Minibinder Replacements Against a Comamonadaceae DNA-Binding Protein

The target is a DNA-binding protein from Comamonadaceae, and the sequence shown may be one domain of it.

Target sequence: MSIDQNGEQAKASPSLDLETRTTIDTATAAFYFSRRPKTLNKWAVYGSGPLQPIRINGRLAWNVAEIRTILAGGSQ

Starting binder: MSEAERIVERAVLYMGAAESSEQAEDFIEISQDLQAKFGGEDARIRRMIEELIEKYEAQKRELERAERRARRAARRGRSSGQSQSQ

Predicted starting complex, target first:
């Protein structure tokens, strides 16, 4: 049985324009990129992709301003 | 330092502690991919990747237990509204 079919309904983050946090977790960053979190985890491990995270207290953190730049500018 | 060493060291640095069983599973799969790509190049690199896999397999099991416990509690007990609204 799929227990978490609606486990958290992917807690809707605010739109990127309304995001006030400086850094966000992988799940939220993936939501903004319309990618699976696994994709962003691969970016971090391989040093690939348009964005690299930093580590804060053993967790990956993604810079929101950088995400905005990538998505708005279309550059890497 | 070889490309394989740089990538594996980066994985050790960035994957850290998994926060959910889903993330632990992602880290296992990424580590298995590293093993397929680089595990044959050097015994030291192979060992480092094996340690990553073992680490995240253990974390996944612990997180699954915690998540299962939380699901049982949510199914049964976050019914505080049920108890009161009766």
């Amino acid at each position: 049985m799929s227990i978490d079919q609606n486990g958290e309904q992917a807690k809707a983050s605010p739109s990127l324009d309304l995001e006030t946090r400086t850094t966000i977790d992988t799940a939220t960053a993936a939501f903004y990129f319309s990618r699976r979190p696994k994709t962003l985890n691969k970016w971090a491990v391989y040093g690939s992709g348009p964005l690299q995270p930093i580590r804060i207290n053993g967790r990956l953190a993604w810079n929101v301003a950088e995400i905005r730049t990538i998505l708005a500018g279309g550059s890497q | 330092m070889s490309e394989a060493e740089r990538i594996v060291e980066r994985a050790v640095l960035y994957m850290g502690a998994a926060e959910s069983s889903e993330q632990a599973e992602d880290f296992i799969e990424i580590s298995q991919d590293l093993q397929a790509k680089f595990g044959g190049e050097d015994a030291r690199i192979r060992r480092m990747i094996e340690e990553l896999i073992e680490k995240y397999e253990a974390q996944k099991r612990e997180l699954e237990r915690a998540e299962r416990r939380a699901r049982r509690a949510a199914r049964r007990g976050r019914s505080s509204g049920q108890s009161q609204s009766q």

Every structure and every binding outcome described here is computed; none has been measured.

Verdict on p.Leu13Tyr/p.Glu29Gln, made in the starting binder?

Neutral, by prediction: the variant and its parent come out about level, so the starting binder remains the parent. Position 13 is in the binder's first helix, where Leu13 only grazes the target's Arg55. Tyr13 lies against that arginine, and its backbone hydrogen-bonds to it. In the second helix, Glu29 forms a salt bridge with the target's Lys38, which Gln29 replaces with a hydrogen bond and packing. Binder Asp33 also shifts, giving up a hydrogen bond to the target's Tyr46 for a salt bridge with its Lys42. A gain at 13 may offset a lost charge at 29, but the pair cannot show this.

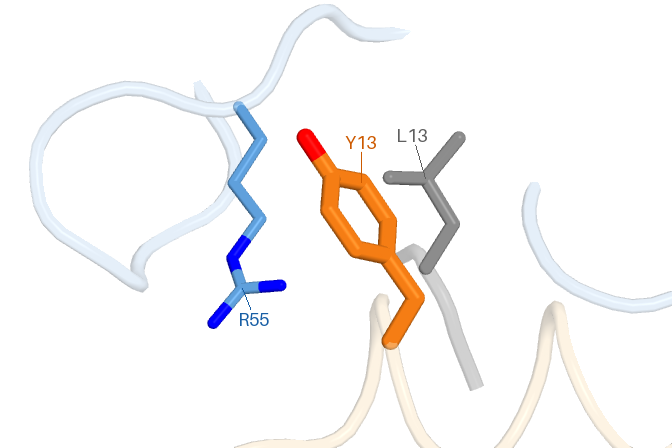
Close-up of p.Leu13Tyr with the target's Arg55; the old side chain is gray, the new one orange and the target's residues blue. Only one of the repeated predictions is pictured each time, with dashes for its possible hydrogen bonds; a bond that most other predictions lack is treated as absent in the text.

Quick sanity check on p.Asp26Tyr/p.Glu29Tyr: gain, loss, or wash?

Loss, according to the model, and the parent stays as it was. Both positions are in the binder's second helix and both face the target's Lys38: Asp26 rests against it, and Glu29 pairs with it through opposite charges. The model finds no dependable placement for the variant, so the contacts of the new tyrosines can't be read. A likely reason for the drop is that tyrosine has no negative charge to offer a lysine. The two replacements arrive together, so the blame can't be divided.

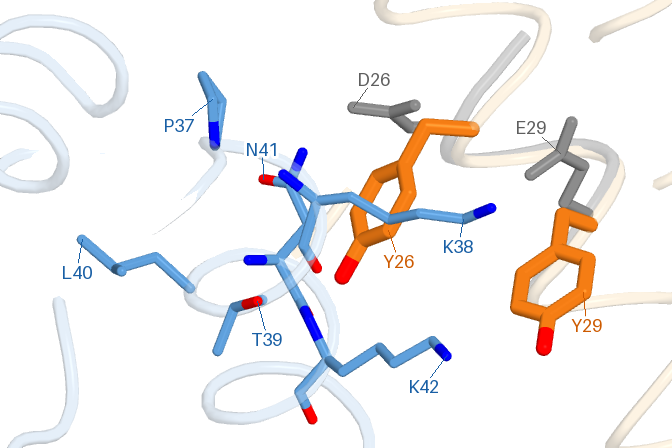
Close-up of p.Asp26Tyr/p.Glu29Tyr, with the variant laid onto the earlier design's pose, near the target's Pro37, Lys38, Thr39, Leu40, Asn41 and Lys42.

Rank p.Tyr14Glu/p.Gln23His against the parent: which is expected to bind the target more strongly?

The parent is predicted to bind more strongly, and it is kept. Tyr14, in the first helix, packs against the target's Ala44 and Leu60. Gln23, at the start of the second helix, has no lasting contact with the target in this parent. The variant's placement is too uncertain to show what Glu14 or His23 would touch. Putting a charged side chain where an aromatic one covered two nonpolar residues probably costs binding, though a contribution from His23 can't be excluded.

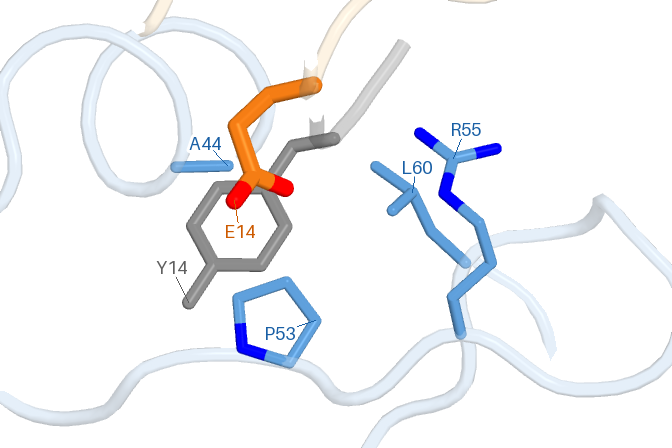
Close-up of p.Tyr14Glu with the target's Ala44, Pro53, Arg55 and Leu60.

Does p.Phe27Met/p.Glu29Asp weaken binding?

No, predicted binding looks unaffected, and the parent does not change. Both positions are in the second helix. Phe27 packs on the target's Asn41, and Met27 does the same. Glu29 holds a salt bridge with the target's Lys38, and Asp29 holds it too. Nearby, binder Met15 picks up packing on Asn41 while binder Tyr14 loses its packing on the target's Ala44. The even result fits the chemistry, since one large nonpolar side chain replaces another and the negative charge at 29 survives.

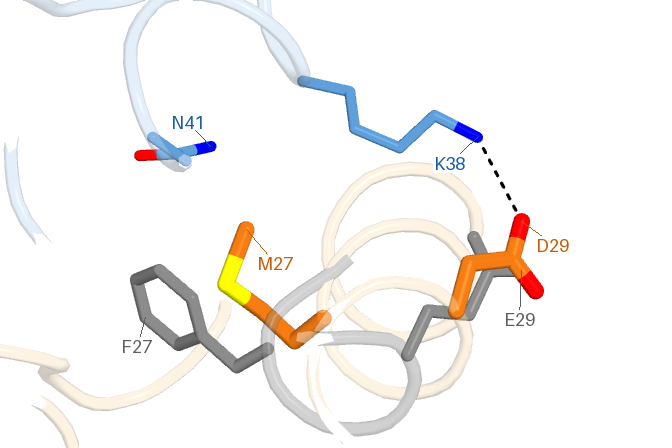
Close-up of p.Phe27Met/p.Glu29Asp with the target's Lys38 and Asn41.

Verdict on p.Glu19Gln/p.Ile30Glu?

Detrimental, as modelled, so the starting binder is still the parent. Glu19 sits in the loop after the first helix and forms a salt bridge with the target's Arg59. Ile30, in the second helix, packs on the target's Lys42. No trustworthy arrangement emerges for the variant, leaving its new contacts unknown. Gln19 lacks the charge that paired with Arg59, and Glu30 puts a charge where a greasy side chain had been. Either change, or both, could account for the loss.

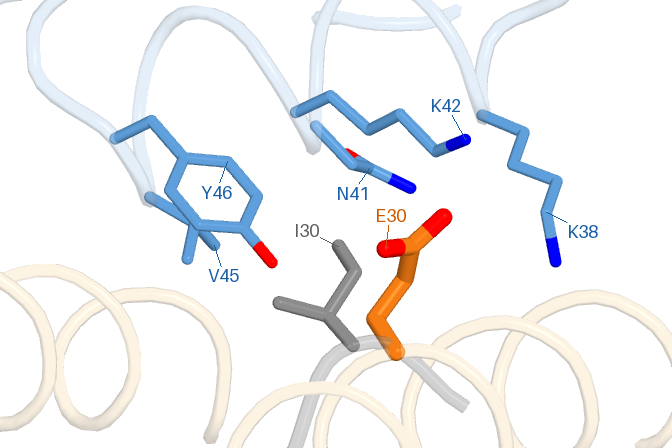
Close-up of p.Ile30Glu with the target's Lys38, Asn41, Lys42, Val45 and Tyr46.

Quick sanity check on p.Arg10Leu: gain, loss, or wash?

Loss, in the prediction, and the parent is retained. This is a single replacement, so the result belongs to position 10 alone. Arg10, in the first helix, uses its side chain to hydrogen-bond both to the backbone of the target's Ala44 and to the target's Gln52. The model can't place the leucine variant reliably. Still, a leucine side chain can't form hydrogen bonds, which probably explains the cost of losing this arginine.

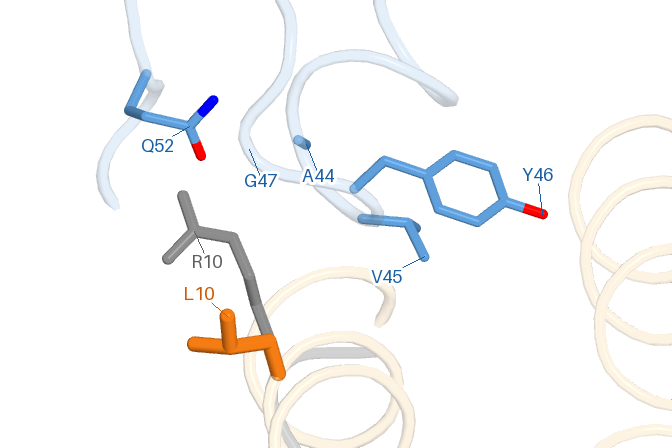
Close-up of p.Arg10Leu with the target's Ala44, Val45, Tyr46, Gly47 and Gln52.

Rank p.Arg78Ser against the parent: which is expected to bind the target more strongly?

The variant appears stronger by prediction, and it becomes the new parent, so Ser78 is carried forward. Position 78 is in the third helix, near the end of the chain, and neither arginine nor serine there has a lasting contact with the target. The one recorded change is elsewhere: binder Lys37 now packs on the target's Tyr46. Nothing links that contact to position 78 directly, so the improvement is not really explained.

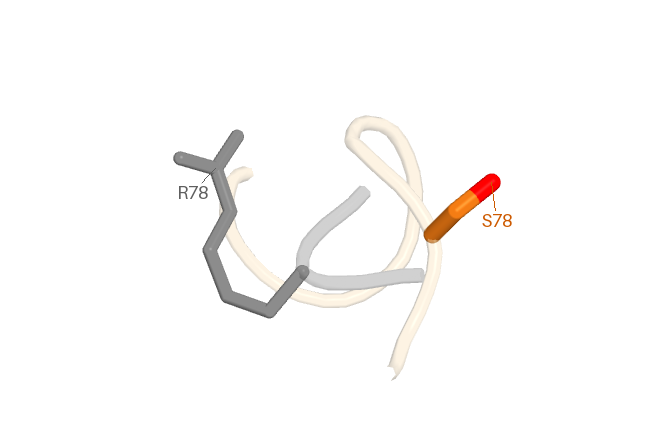
Close-up of p.Arg78Ser, with the old binder laid onto the new pose and no target residue near enough to be drawn.

Does p.Glu29Trp weaken binding?

Yes, it is predicted to, and the Ser78 binder remains the parent. Glu29 both packs on the target's Lys38 and forms a salt bridge with it. With tryptophan the model gives no settled arrangement, so any replacement contacts are unknown. Tryptophan is large and aromatic but uncharged, and the missing negative charge opposite a lysine is the likeliest reason for the loss.

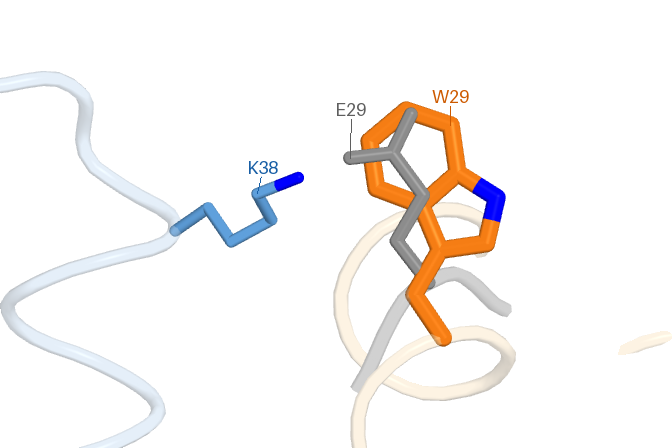
Close-up of p.Glu29Trp with the target's Lys38.

Verdict on p.Glu29Gln, this time alone?

Detrimental, the computation suggests, and the parent is unchanged. Glutamine is close to glutamate in size but neutral, so this is a fairly clean test of charge. The parent's salt bridge with the target's Lys38 can't form, and no reliable placement shows what takes over. The inference is that the charge itself matters here. The same replacement came out even when paired with p.Leu13Tyr in the starting binder. Tyr13 may have compensated, but the parent also differed, so that remains a guess.

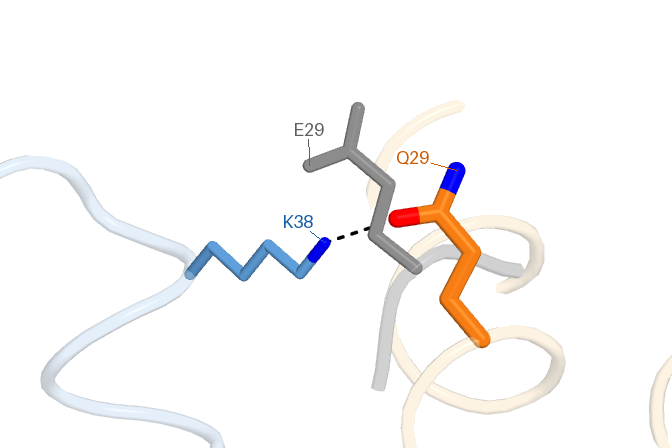
Close-up of p.Glu29Gln with the target's Lys38.

Quick sanity check on p.Asp33Trp: gain, loss, or wash?

Loss, and a large one by prediction, so the parent stays. Asp33, in the second helix, hydrogen-bonds to the target's Tyr46. The tryptophan variant has no dependable placement, so its contacts are unknown. Trading a small acidic side chain for a bulky, uncharged aromatic one probably sacrifices the polar contact, and the size of the drop marks position 33 as sensitive.

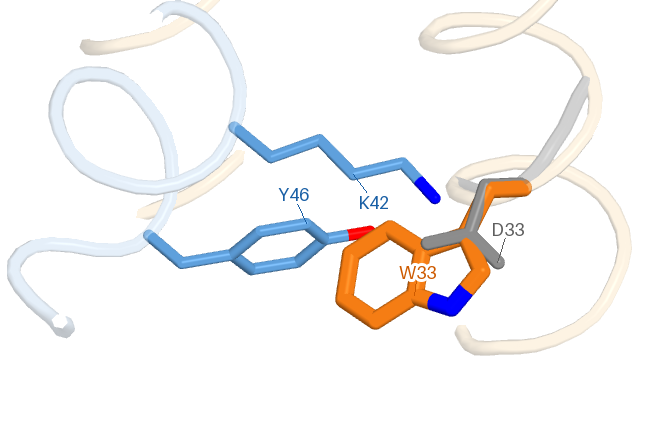
Close-up of p.Asp33Trp, with the variant laid onto the earlier design's pose, near the target's Lys42 and Tyr46.

Rank p.Gln35Phe against the parent: which is expected to bind the target more strongly?

The variant is predicted to be stronger and becomes the parent, now carrying Phe35 and Ser78. Position 35 is in the second helix, yet neither glutamine nor phenylalanine there keeps a contact with the target, and no contact changes elsewhere. The interface therefore gives no reason for the gain.

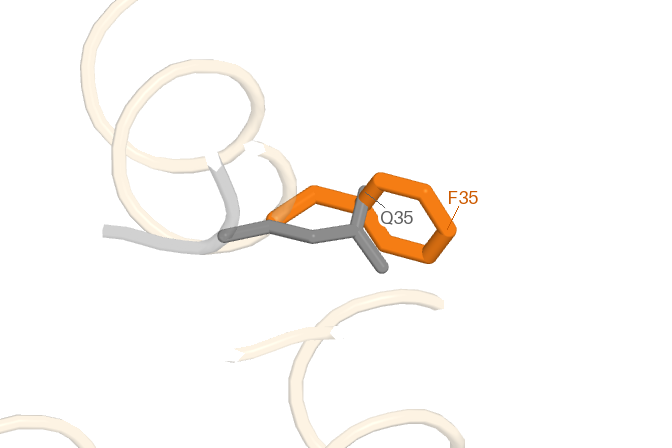
Close-up of p.Gln35Phe, with no target residue near enough to be drawn.

Does p.Leu13Tyr/p.Asp33Glu weaken binding?

No, it is predicted to strengthen it, and both replacements pass into the new parent. At 13, the backbone hydrogen bond to the target's Arg55 is there before and after, while Tyr13 adds packing on that arginine. At 33, glutamate keeps the hydrogen bond to the target's Tyr46 and gains a salt bridge with its Lys42. Binder Tyr14 swaps packing on Arg55 for packing on the target's Pro53, and binder Lys37 loses its contact with Tyr46. Glutamate's longer acidic side chain plausibly helps it serve both Lys42 and Tyr46, but the pair doesn't separate its share from that of Tyr13.

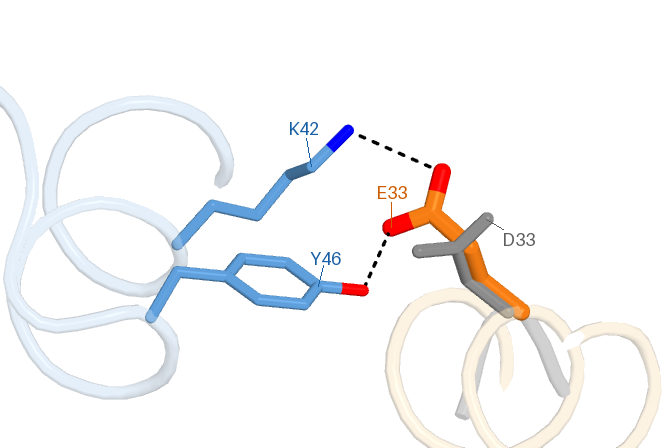
Close-up of p.Asp33Glu with the target's Lys42 and Tyr46.

Verdict on p.Glu57Arg?

Detrimental, in the model's estimate, and the parent is kept. Position 57 is in the third helix, and neither side chain has a lasting contact with the target. The only recorded difference is that binder Glu19 no longer packs on the target's Arg59. How a charge reversal at 57 would cause that is not evident, so the result is best left unexplained.

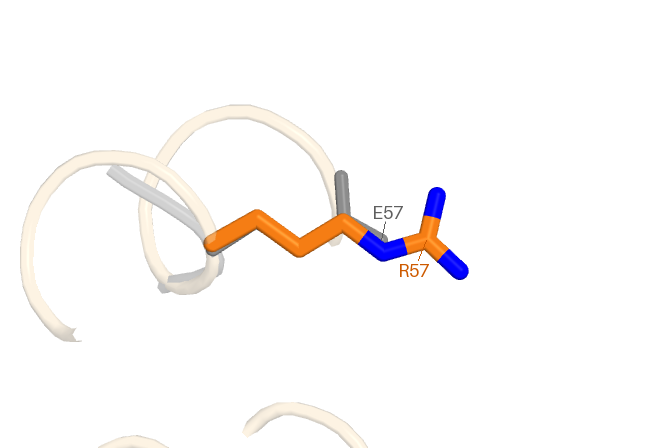
Close-up of p.Glu57Arg, with the old binder laid onto the new pose and no target residue near enough to be drawn.

Quick sanity check on p.Met1Gln: gain, loss, or wash?

Gain, by prediction, so Gln1 joins the parent. This is the first residue of the chain, in a loop that doesn't contact the target with either side chain. No other contact changes, and the interface offers no explanation.

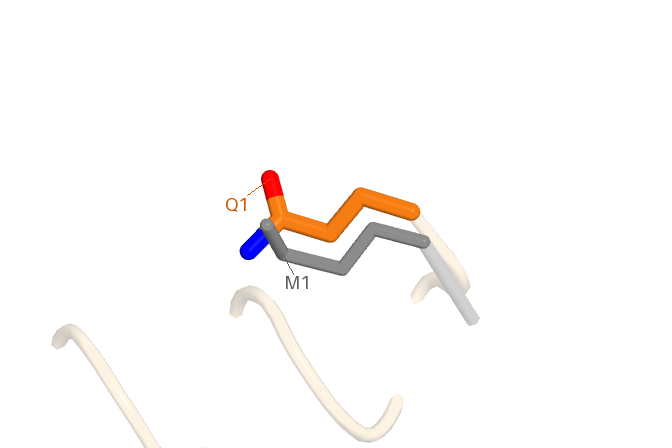
Close-up of p.Met1Gln, with no target residue near enough to be drawn.

Rank p.Ile28Leu/p.Glu51Arg against the parent: which is expected to bind the target more strongly?

The variant is predicted to be stronger, and both replacements are carried forward. Position 28 is in the second helix and 51 in the third; neither touches the target before or after. Contacts do shift elsewhere. Binder Arg10 packs on the target's Gly47, Tyr14's side chain hydrogen-bonds to the backbone of Pro53, and Ala17 packs on Leu60. In exchange, binder Ala11 and Met15 leave the target's Val45, and Ile30 leaves Lys38. With gains and losses mixed and two replacements made at once, the cause stays open.

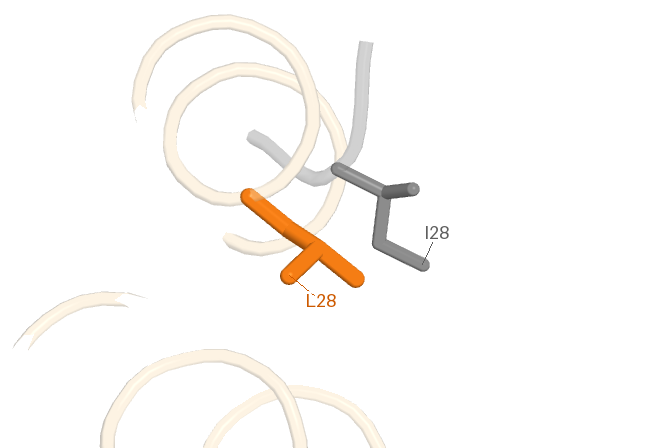
Close-up of p.Ile28Leu, with no target residue near enough to be drawn.

Does p.Glu33His weaken binding?

Yes, and by a large margin in the prediction, so the parent stands. Glu33 has a salt bridge with the target's Lys42 and a hydrogen bond to its Tyr46; His33 only grazes Tyr46. Binder Tyr14, Ala17 and Gln23 also lose contacts with the target's Pro53, Leu60 and Thr26, while Ala11 and Met15 regain packing on Val45. Histidine can't supply the negative charge that paired with Lys42, which is the likely core of the problem.

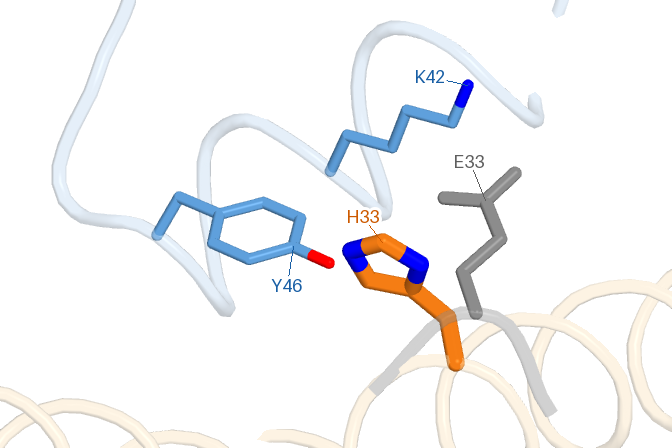
Close-up of p.Glu33His with the target's Lys42 and Tyr46.

The best design overall is therefore the last parent, which carries p.Met1Gln/p.Leu13Tyr/p.Ile28Leu/p.Asp33Glu/p.Gln35Phe/p.Glu51Arg/p.Arg78Ser and is predicted to bind far more strongly than the starting binder.

Final binder: QSEAERIVERAVYYMGAAESSEQAEDFLEISQELFAKFGGEDARIRRMIERLIEKYEAQKRELERAERRARRAARRGSSSGQSQSQ

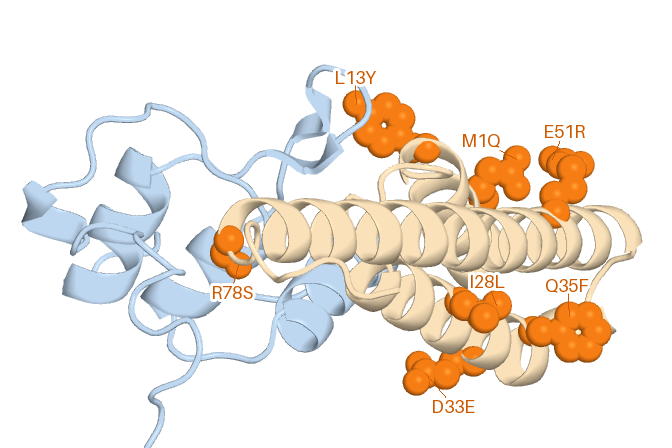
The whole final complex, with the target in pale blue, the binder in pale orange and the side chains that differ from the start as orange spheres.

What does this target want from a binder? The predictions favor acidic side chains on the second helix, facing the target's lysines. Position 29 should carry a negative charge for Lys38: glutamate serves well, aspartate held even alongside p.Phe27Met, and neutral glutamine or tryptophan alone did worse. Position 33 should be acidic too, with glutamate reaching both Lys42 and Tyr46; tryptophan and histidine there were both heavily penalized.

On the first helix, position 10 favors arginine, whose hydrogen bonds to Ala44 and Gln52 leucine can't replace. Position 14 seems to want an aromatic side chain against Ala44, Pro53 and Leu60, and position 13 a tyrosine against Arg55, though both were tested only in pairs. Position 27 accepts a large nonpolar side chain near Asn41, either phenylalanine or methionine. Position 30 probably wants a greasy one, and position 19 an acid near Arg59, but those two were changed together.

The replacements to avoid are those that remove a negative charge facing a lysine, or an arginine that is hydrogen-bonding. Putting a charge where a nonpolar or aromatic side chain packs also looks unwise. Finally, positions far from the target can shift the prediction either way, as 1, 35, 57 and 78 do, and the contacts don't explain why.